# Changing a minibinder against an ArsR family regulator, one residue at a time

The target was an ArsR family transcriptional regulator from Thermoprotei.

Target sequence: MRRPVPIEALIMDLIRDKGDMWFNDLMQALRAWYPDVTEKEVLMALMRLELSRLIIVQKVVRKDGATYHIRVVKD

Starting binder sequence: DKEFDSFIKDFAKFFKEKAGEEGGPVDERVKKRIFVEYLEEKDPDGRVFNFLKKRRDKKGLTWSELFAEVMKRVDKVLN

Here is the predicted structure of the unmutated complex.
Amino acid sequence: MRRPVPIEALIMDLIRDKGDMWFNDLMQALRAWYPDVTEKEVLMALMRLELSRLIIVQKVVRKDGATYHIRVVKD
Amino acid sequence: DKEFDSFIKDFAKFFKEKAGEEGGPVDERVKKRIFVEYLEEKDPDGRVFNFLKKRRDKKGLTWSELFAEVMKRVDKVLN
Repeated sequence: MRRPVPIEALIMDLIRDKGDMWFNDLMQALRAWYPDVTEKEVLMALMRLELSRLIIVQKVVRKDGATYHIRVVKD
Repeated sequence: DKEFDSFIKDFAKFFKEKAGEEGGPVDERVKKRIFVEYLEEKDPDGRVFNFLKKRRDKKGLTWSELFAEVMKRVDKVLN
């Protein structure tokens, strides 16, 4: 197995300190651990976390296009 | 929507099979697990996942709300 820590655990660790992250910043942080991680893999992991009610993934439309903002569910 | 209806039919078939294999109740946690299993097993290219993501974004839904819509449609097909 190439990834001893599951992506979901890394995501929660990275977001827990700040309470939220932008998708681009999350991808950069994850690729420091796993350089070959794809956006699809991360988006699937984010879906799993949101279905488990641990985070909220919000689409944000900006001048330079659409992106995602991810925040931790406090409850 | 032709693509969404096609997905619902295929997922409903997969769901019925997987739900039938459960040794216990098919609650929300099990339903979500089966939904994820479908996307991992039946959608290796990510085409269905990307379609669902675009639908989620267009309708302003969370994944939980999109999932609820999917399961409502699956219930109609199976019942």

All structures and binding outcomes described here were predicted by computation, and none was measured.

## Step 1: Asp57 to Ile

Asp57, in the binder's third helix, lay against target Lys59 and Tyr68 and formed a hydrogen bond with the tyrosine. Changing it to Ile made predicted binding much weaker, so the starting design remained the running best.

The variant could not be placed reliably on the target. Isoleucine has neither a hydrogen-bonding side chain nor a negative charge to complement Lys59, which suggests that this site depended on polar chemistry.

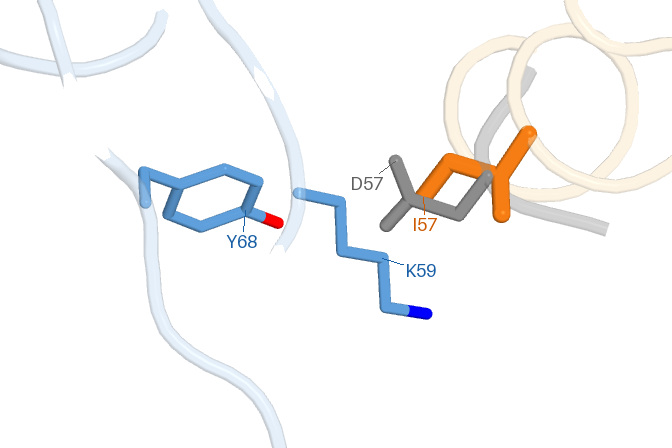
Binder Asp57 to Ile beside target Lys59 and Tyr68, with the old side chain in gray, the new one in orange and the target's residues in blue. In every panel, a dashed line is a polar contact in that particular model; the description keeps to bonds found in a majority of the models.

## Step 2: Phe35 to Lys

In the binder's second helix, Phe35 rested on target Leu51. The design with Lys here ranked lower than the running best and was set aside.

No dependable model of the complex emerged. A flexible, charged side chain was probably a poor substitute for an aromatic ring as a cover for the nonpolar leucine.

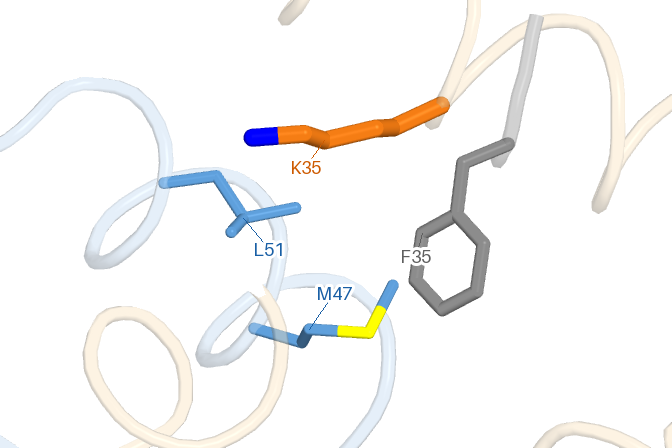
Binder Phe35 to Lys, with target Met47 and Leu51.

## Step 3: Asp27 to Thr

Asp27 sat in a binder loop and had no lasting contact with the target. With Thr in its place, the design ranked far higher and became the running best.

Thr27 had no lasting contact either, but the interface shifted elsewhere. Binder Ser64 gained a hydrogen bond to the backbone of target Glu50, while binder Arg56 lost its salt bridge to Glu50 and its hydrogen bond to the backbone of target Val57. These contacts do not explain so large a gain. Threonine may have acted indirectly, through the shape of the loop and the placement of the following helix.

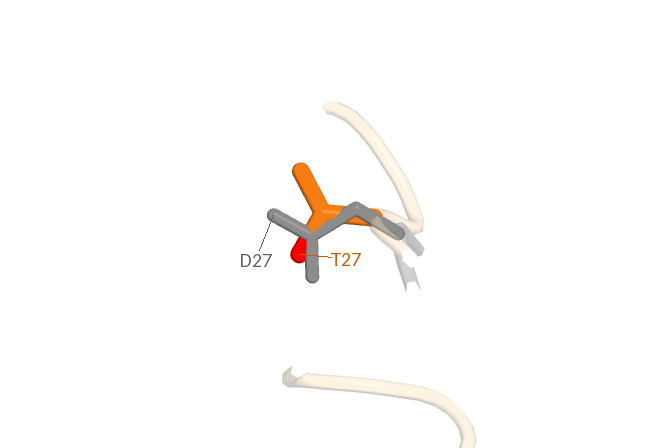
Binder Asp27 to Thr, with no target residue near enough to draw.

## Step 4: Trp63 to Tyr

Trp63, in the binder's fourth helix, spanned target Met47, Glu50 and Leu51, and its backbone formed a hydrogen bond to Glu50. The change to Tyr was predicted to be strongly deleterious and was not kept.

Tyr63 retained the contacts with Met47 and Glu50 but no longer reached Leu51. Binder Lys32 also stopped leaning on Leu51, and binder Ser64 lost its hydrogen bond. New contacts from binder Phe35, Lys53 and Arg56 did not compensate. The broader double ring of tryptophan likely covered this largely nonpolar patch more completely.

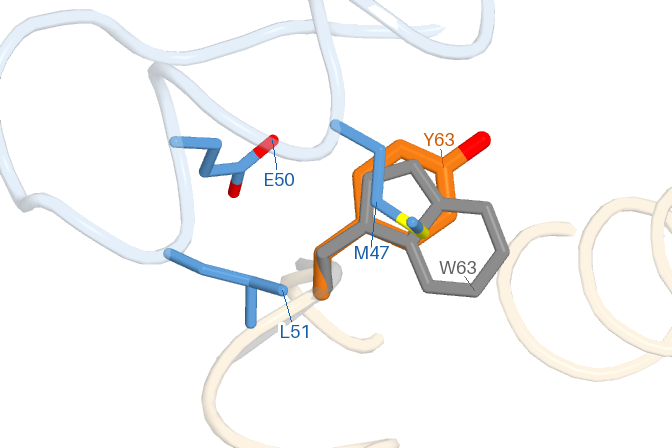
Binder Trp63 to Tyr, with target Met47, Glu50 and Leu51.

## Step 5: Lys53 to Leu

Binder Lys53, in the third helix, touched target Leu43. Predicted binding was stronger with Leu, and this change joined Thr27 in the running best.

Leu53 settled against target Tyr68 instead of Leu43. Nearby, binder Arg56 recovered its salt bridge to target Glu50 and its hydrogen bond to the backbone of target Val57, and it also pressed against that valine. Leucine suits an aromatic neighbor, and the new contact may have seated the helix so that the arginine could reach its partners.

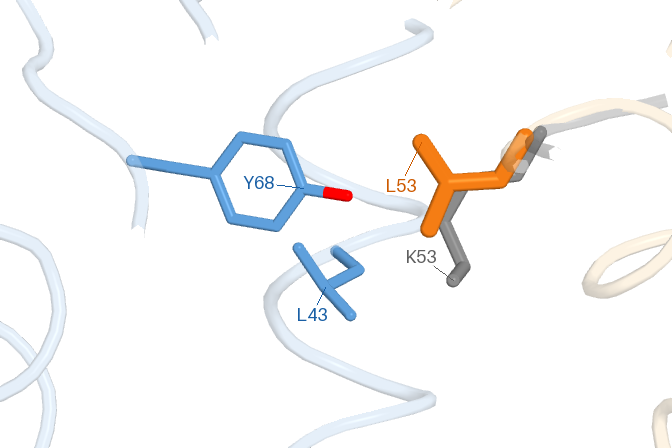
Binder Lys53 to Leu, with target Leu43 and Tyr68.

## Step 6: Arg56 to Tyr

This step put Tyr in place of binder Arg56, the third-helix residue that linked target Glu50 and Val57. The variant ranked far lower, leaving the running best unchanged.

Tyr56 still formed a hydrogen bond to the Val57 backbone, but the salt bridge and the close fit against the valine were gone. Binder Leu53 also parted from target Tyr68. The hydrogen bond alone was apparently insufficient without arginine's charge and shape.

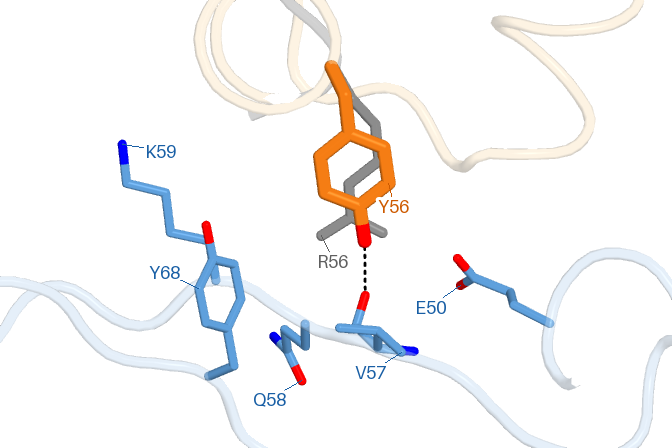
Binder Arg56 to Tyr, with target Glu50, Val57, Gln58, Lys59 and Tyr68.

## Step 7: Lys72 to Val

Lys72 lay in the binder's fourth helix, without a regular partner on the target. Its change to Val was predicted to be neutral, and Lys stayed.

Val72 likewise formed no persistent contact. Losing a charge and adding a branched side chain seemed to matter little outside the interface.

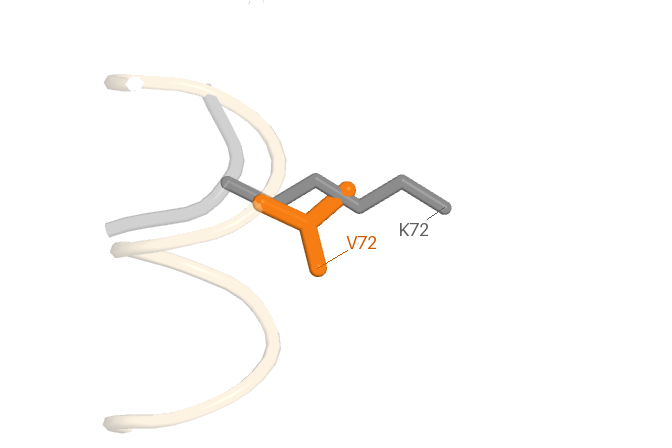
Binder Lys72 to Val, with no target residue within drawing range.

## Step 8: Asp57 to Tyr

Binder Asp57 still met target Lys59 and Tyr68 from the third helix, with a hydrogen bond to the latter. Substituting Tyr greatly weakened predicted binding, and the running best kept Asp.

As with Ile, the prediction settled on no trustworthy arrangement. Tyrosine can form hydrogen bonds, but it is bulky and uncharged. Together, the two replacements suggest that the site favored aspartate's small size, its negative charge, or both.

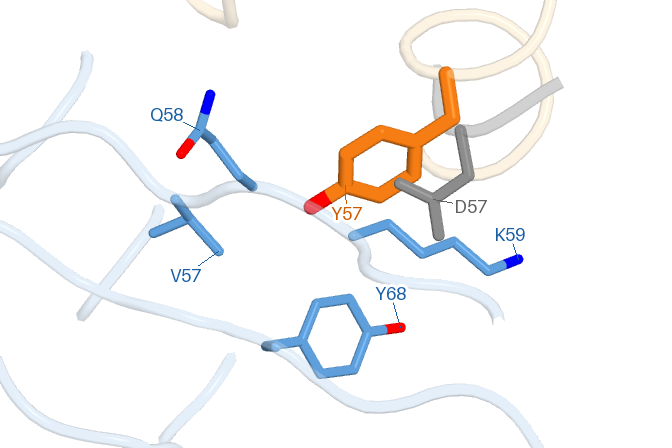
Binder Asp57 to Tyr, with target Val57, Gln58, Lys59 and Tyr68.

## Step 9: Ser64 to Pro

In the running best, Ser64 of the binder's fourth helix only grazed target Glu50 and Leu51. The change to Pro was predicted to be beneficial and was carried forward with Thr27 and Leu53.

Pro64 fitted against target Glu50 and Arg53. Its ring probably supplied contact surface that the small serine lacked. Proline usually disrupts the middle of a helix, but it is often accepted in the first turn, where this residue appeared to lie.

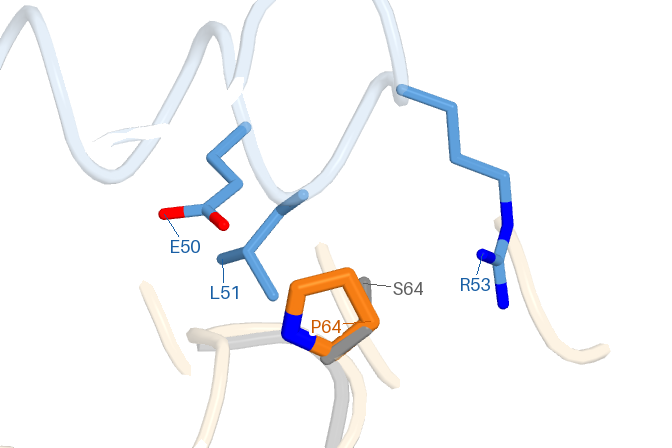
Binder Ser64 to Pro, with target Glu50, Leu51 and Arg53.

## Step 10: Arg56 to Ala

Binder Arg56 formed a salt bridge with target Glu50 and a hydrogen bond with the backbone of target Val57. Shortening it to Ala produced a design that ranked far below the running best and was dropped.

Ala56 had no consistent hold on the target, and a new hydrogen bond from the backbone of binder Trp63 to Glu50 did not make up for that. Both Tyr and Ala had removed the salt bridge, pointing to the charge pair as a likely anchor.

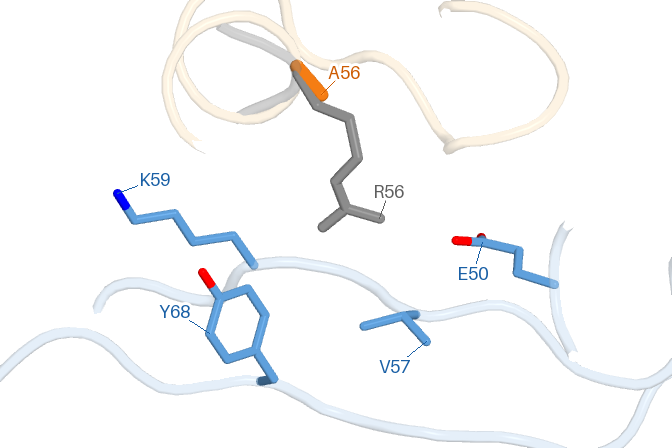
Binder Arg56 to Ala, with target Glu50, Val57, Lys59 and Tyr68.

## Step 11: Phe49 to Tyr

Phe49, in the binder's third helix, nestled among target Leu43, Met44 and Met47. Predicted binding was much weaker with Tyr, so Phe was retained.

The variant's position on the target was too uncertain to assign contacts. Tyrosine adds only a hydroxyl, but in a snug nonpolar site that group may have clashed or been buried without a hydrogen-bond partner.

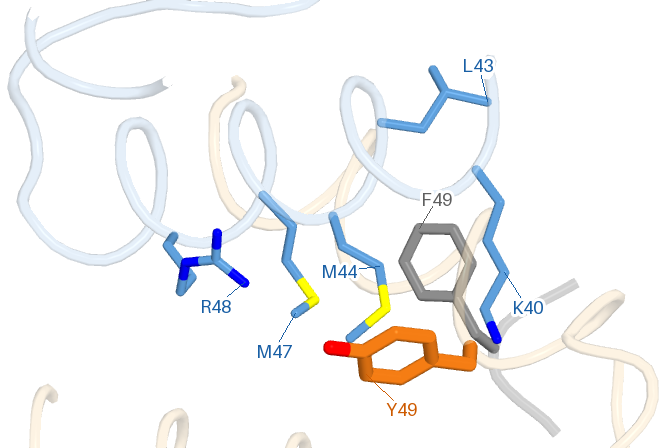
Binder Phe49 to Tyr, with the variant overlaid on the earlier design's pose beside target Lys40, Leu43, Met44, Met47 and Arg48.

## Step 12: Leu53 to Lys

This change returned binder Leu53, which lay against target Tyr68, to the original Lys. The design ranked far lower, and Leu remained in the running best.

Lys53 left Tyr68 and went back to target Leu43. Binder Arg56 lost no contacts this time, which suggests that leucine's advantage did not rest solely on positioning the arginine. Its own contact with the tyrosine probably mattered.

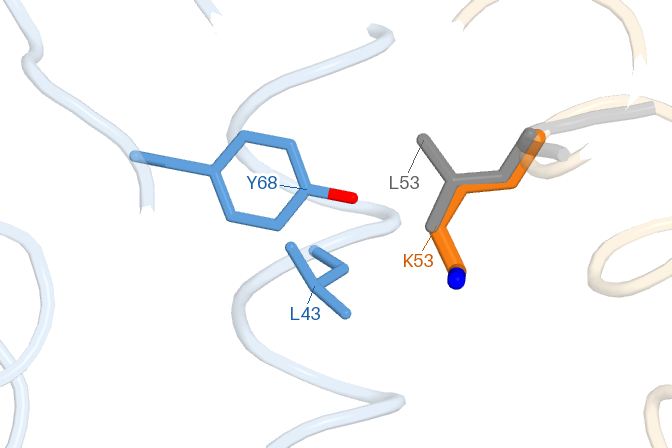
Binder Leu53 to Lys, with target Leu43 and Tyr68.

## Step 13: Phe49 to Met

Here Met replaced binder Phe49, whose ring sat against target Leu43, Met44 and Met47. The change was predicted to be highly deleterious and went no further.

Met49 touched the same residues. Binder Phe35, Leu39 and Asp43 even gained contacts, although binder Lys32 ceased to rest on target Leu51. The contacts alone therefore do not account for the drop. Considering Tyr as well, the site seemed to favor a side chain that was both rigid and fully nonpolar.

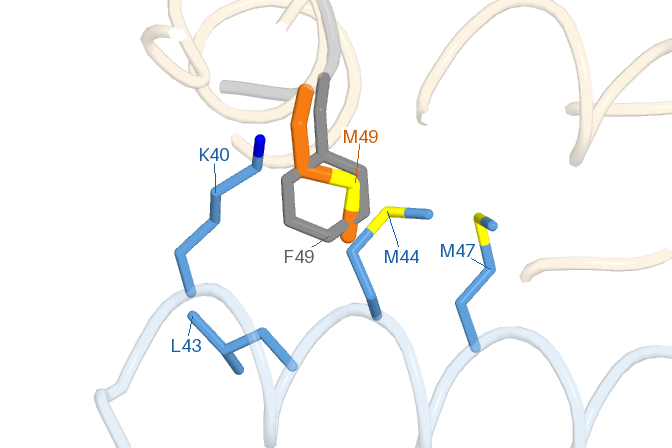
Binder Phe49 to Met, with target Lys40, Leu43, Met44 and Met47.

## Step 14: Lys32 to Leu

Lys32, in the binder's second helix, lay along target Leu51 and donated a hydrogen bond to its backbone, close to the like charge of target Arg53. With Leu, the design ranked about level with the running best and did not replace it.

Leu32 kept the nonpolar contact with Leu51, which binder Pro64 now touched too. Losing the hydrogen bond may have been offset by this added contact and by relief from charge repulsion.

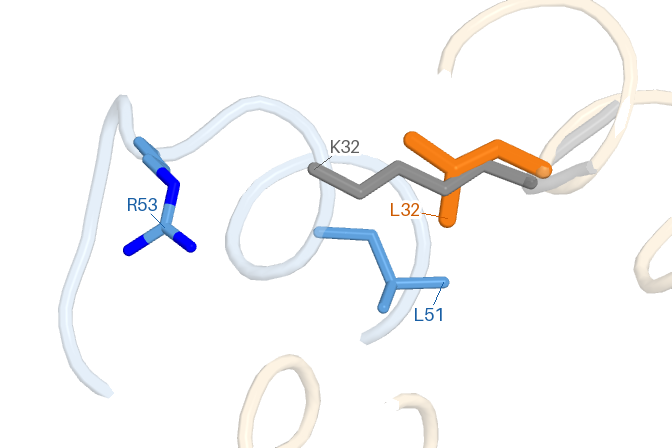
Binder Lys32 to Leu, with target Leu51 and Arg53.

## Step 15: Val70 to Ala

Val70, in the binder's fourth helix, made no sustained contact with the target. Changing it to Ala left predicted binding about the same, and the running best stood.

Ala70 also stayed off the interface. The backbone of binder Trp63 gained a hydrogen bond to target Glu50, while binder Lys32 lost its close fit against target Leu51. These shifts were presumably minor or balanced each other.

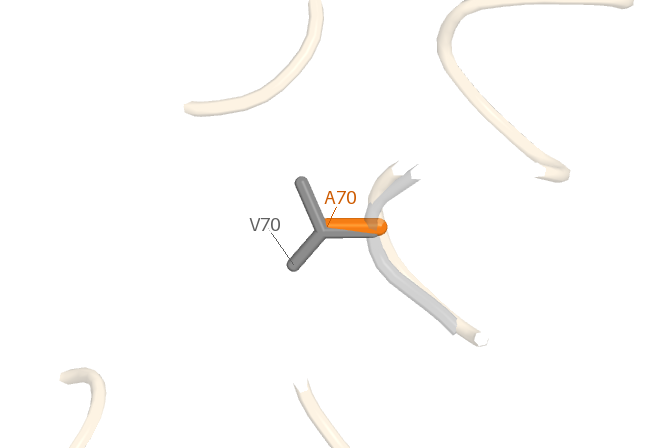
Binder Val70 to Ala, with no target residue close enough to show.

## Step 16: Asp45 to Tyr

Asp45, in a binder loop, just brushed target Lys40. The change to Tyr was predicted to be neutral and was not adopted.

Tyr45 made similarly faint contact. Although aspartate and lysine carry opposite charges, so loose a pairing probably contributed little.

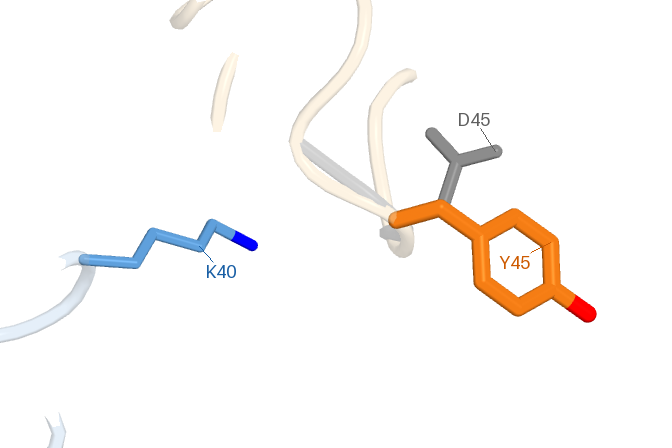
Binder Asp45 to Tyr, with target Lys40.

## Step 17: Pro64 to Val

Binder Pro64 rested against target Glu50 and Arg53 from the fourth helix. The Val variant ranked roughly the same, so Pro stayed.

Val64 kept only the contact with Arg53. This suggests that the earlier gain over serine came from a compact nonpolar side chain meeting that arginine, more than from proline's special backbone.

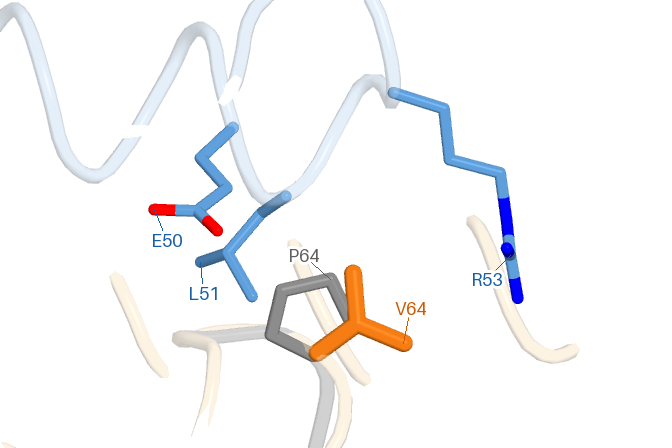
Binder Pro64 to Val, with target Glu50, Leu51 and Arg53.

## The resulting design and what the target favors

The overall best design carried Asp27 to Thr, Lys53 to Leu and Ser64 to Pro. It ranked far higher than the starting design, and its interface was predicted with confidence.

Final binder sequence: DKEFDSFIKDFAKFFKEKAGEEGGPVTERVKKRIFVEYLEEKDPDGRVFNFLLKRRDKKGLTWPELFAEVMKRVDKVLN

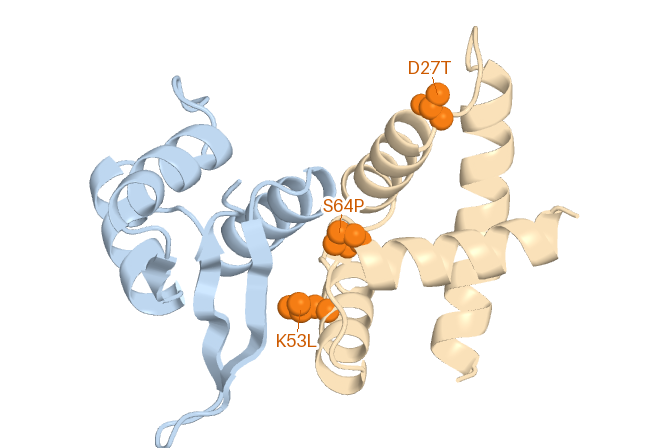
The whole final complex, with the target in pale blue, the binder in pale orange and the side chains that differ from the start as orange spheres.

The predictions favored nonpolar cover for the target's helical patch of Leu43, Met44, Met47 and Leu51. Binder Phe49 and Trp63 were especially sensitive: Tyr at either position, or Met at 49, greatly weakened predicted binding. Lys in place of Phe35 was also unfavorable. Binder Leu39 and Phe67 added to this cover, Val36 and Glu40 met target Arg48, and the backbone of Pro44 bonded to target Lys40, but these positions were not varied.

Beside that patch, the predictions favored binder Arg56 for target Glu50 and the Val57 backbone, and a small acidic Asp57 for target Lys59 and Tyr68. They preferred Leu at binder position 53, against Tyr68, and a compact Pro or Val at 64, against target Arg53. Binder Thr27 was strongly favored without any lasting target contact, whereas the changes tried at binder positions 32, 45, 70 and 72 made little difference.

By these predictions, a binder should avoid adding polar groups to the aromatic cover or shrinking it, removing the charged residues at 56 and 57, and placing Lys at 53.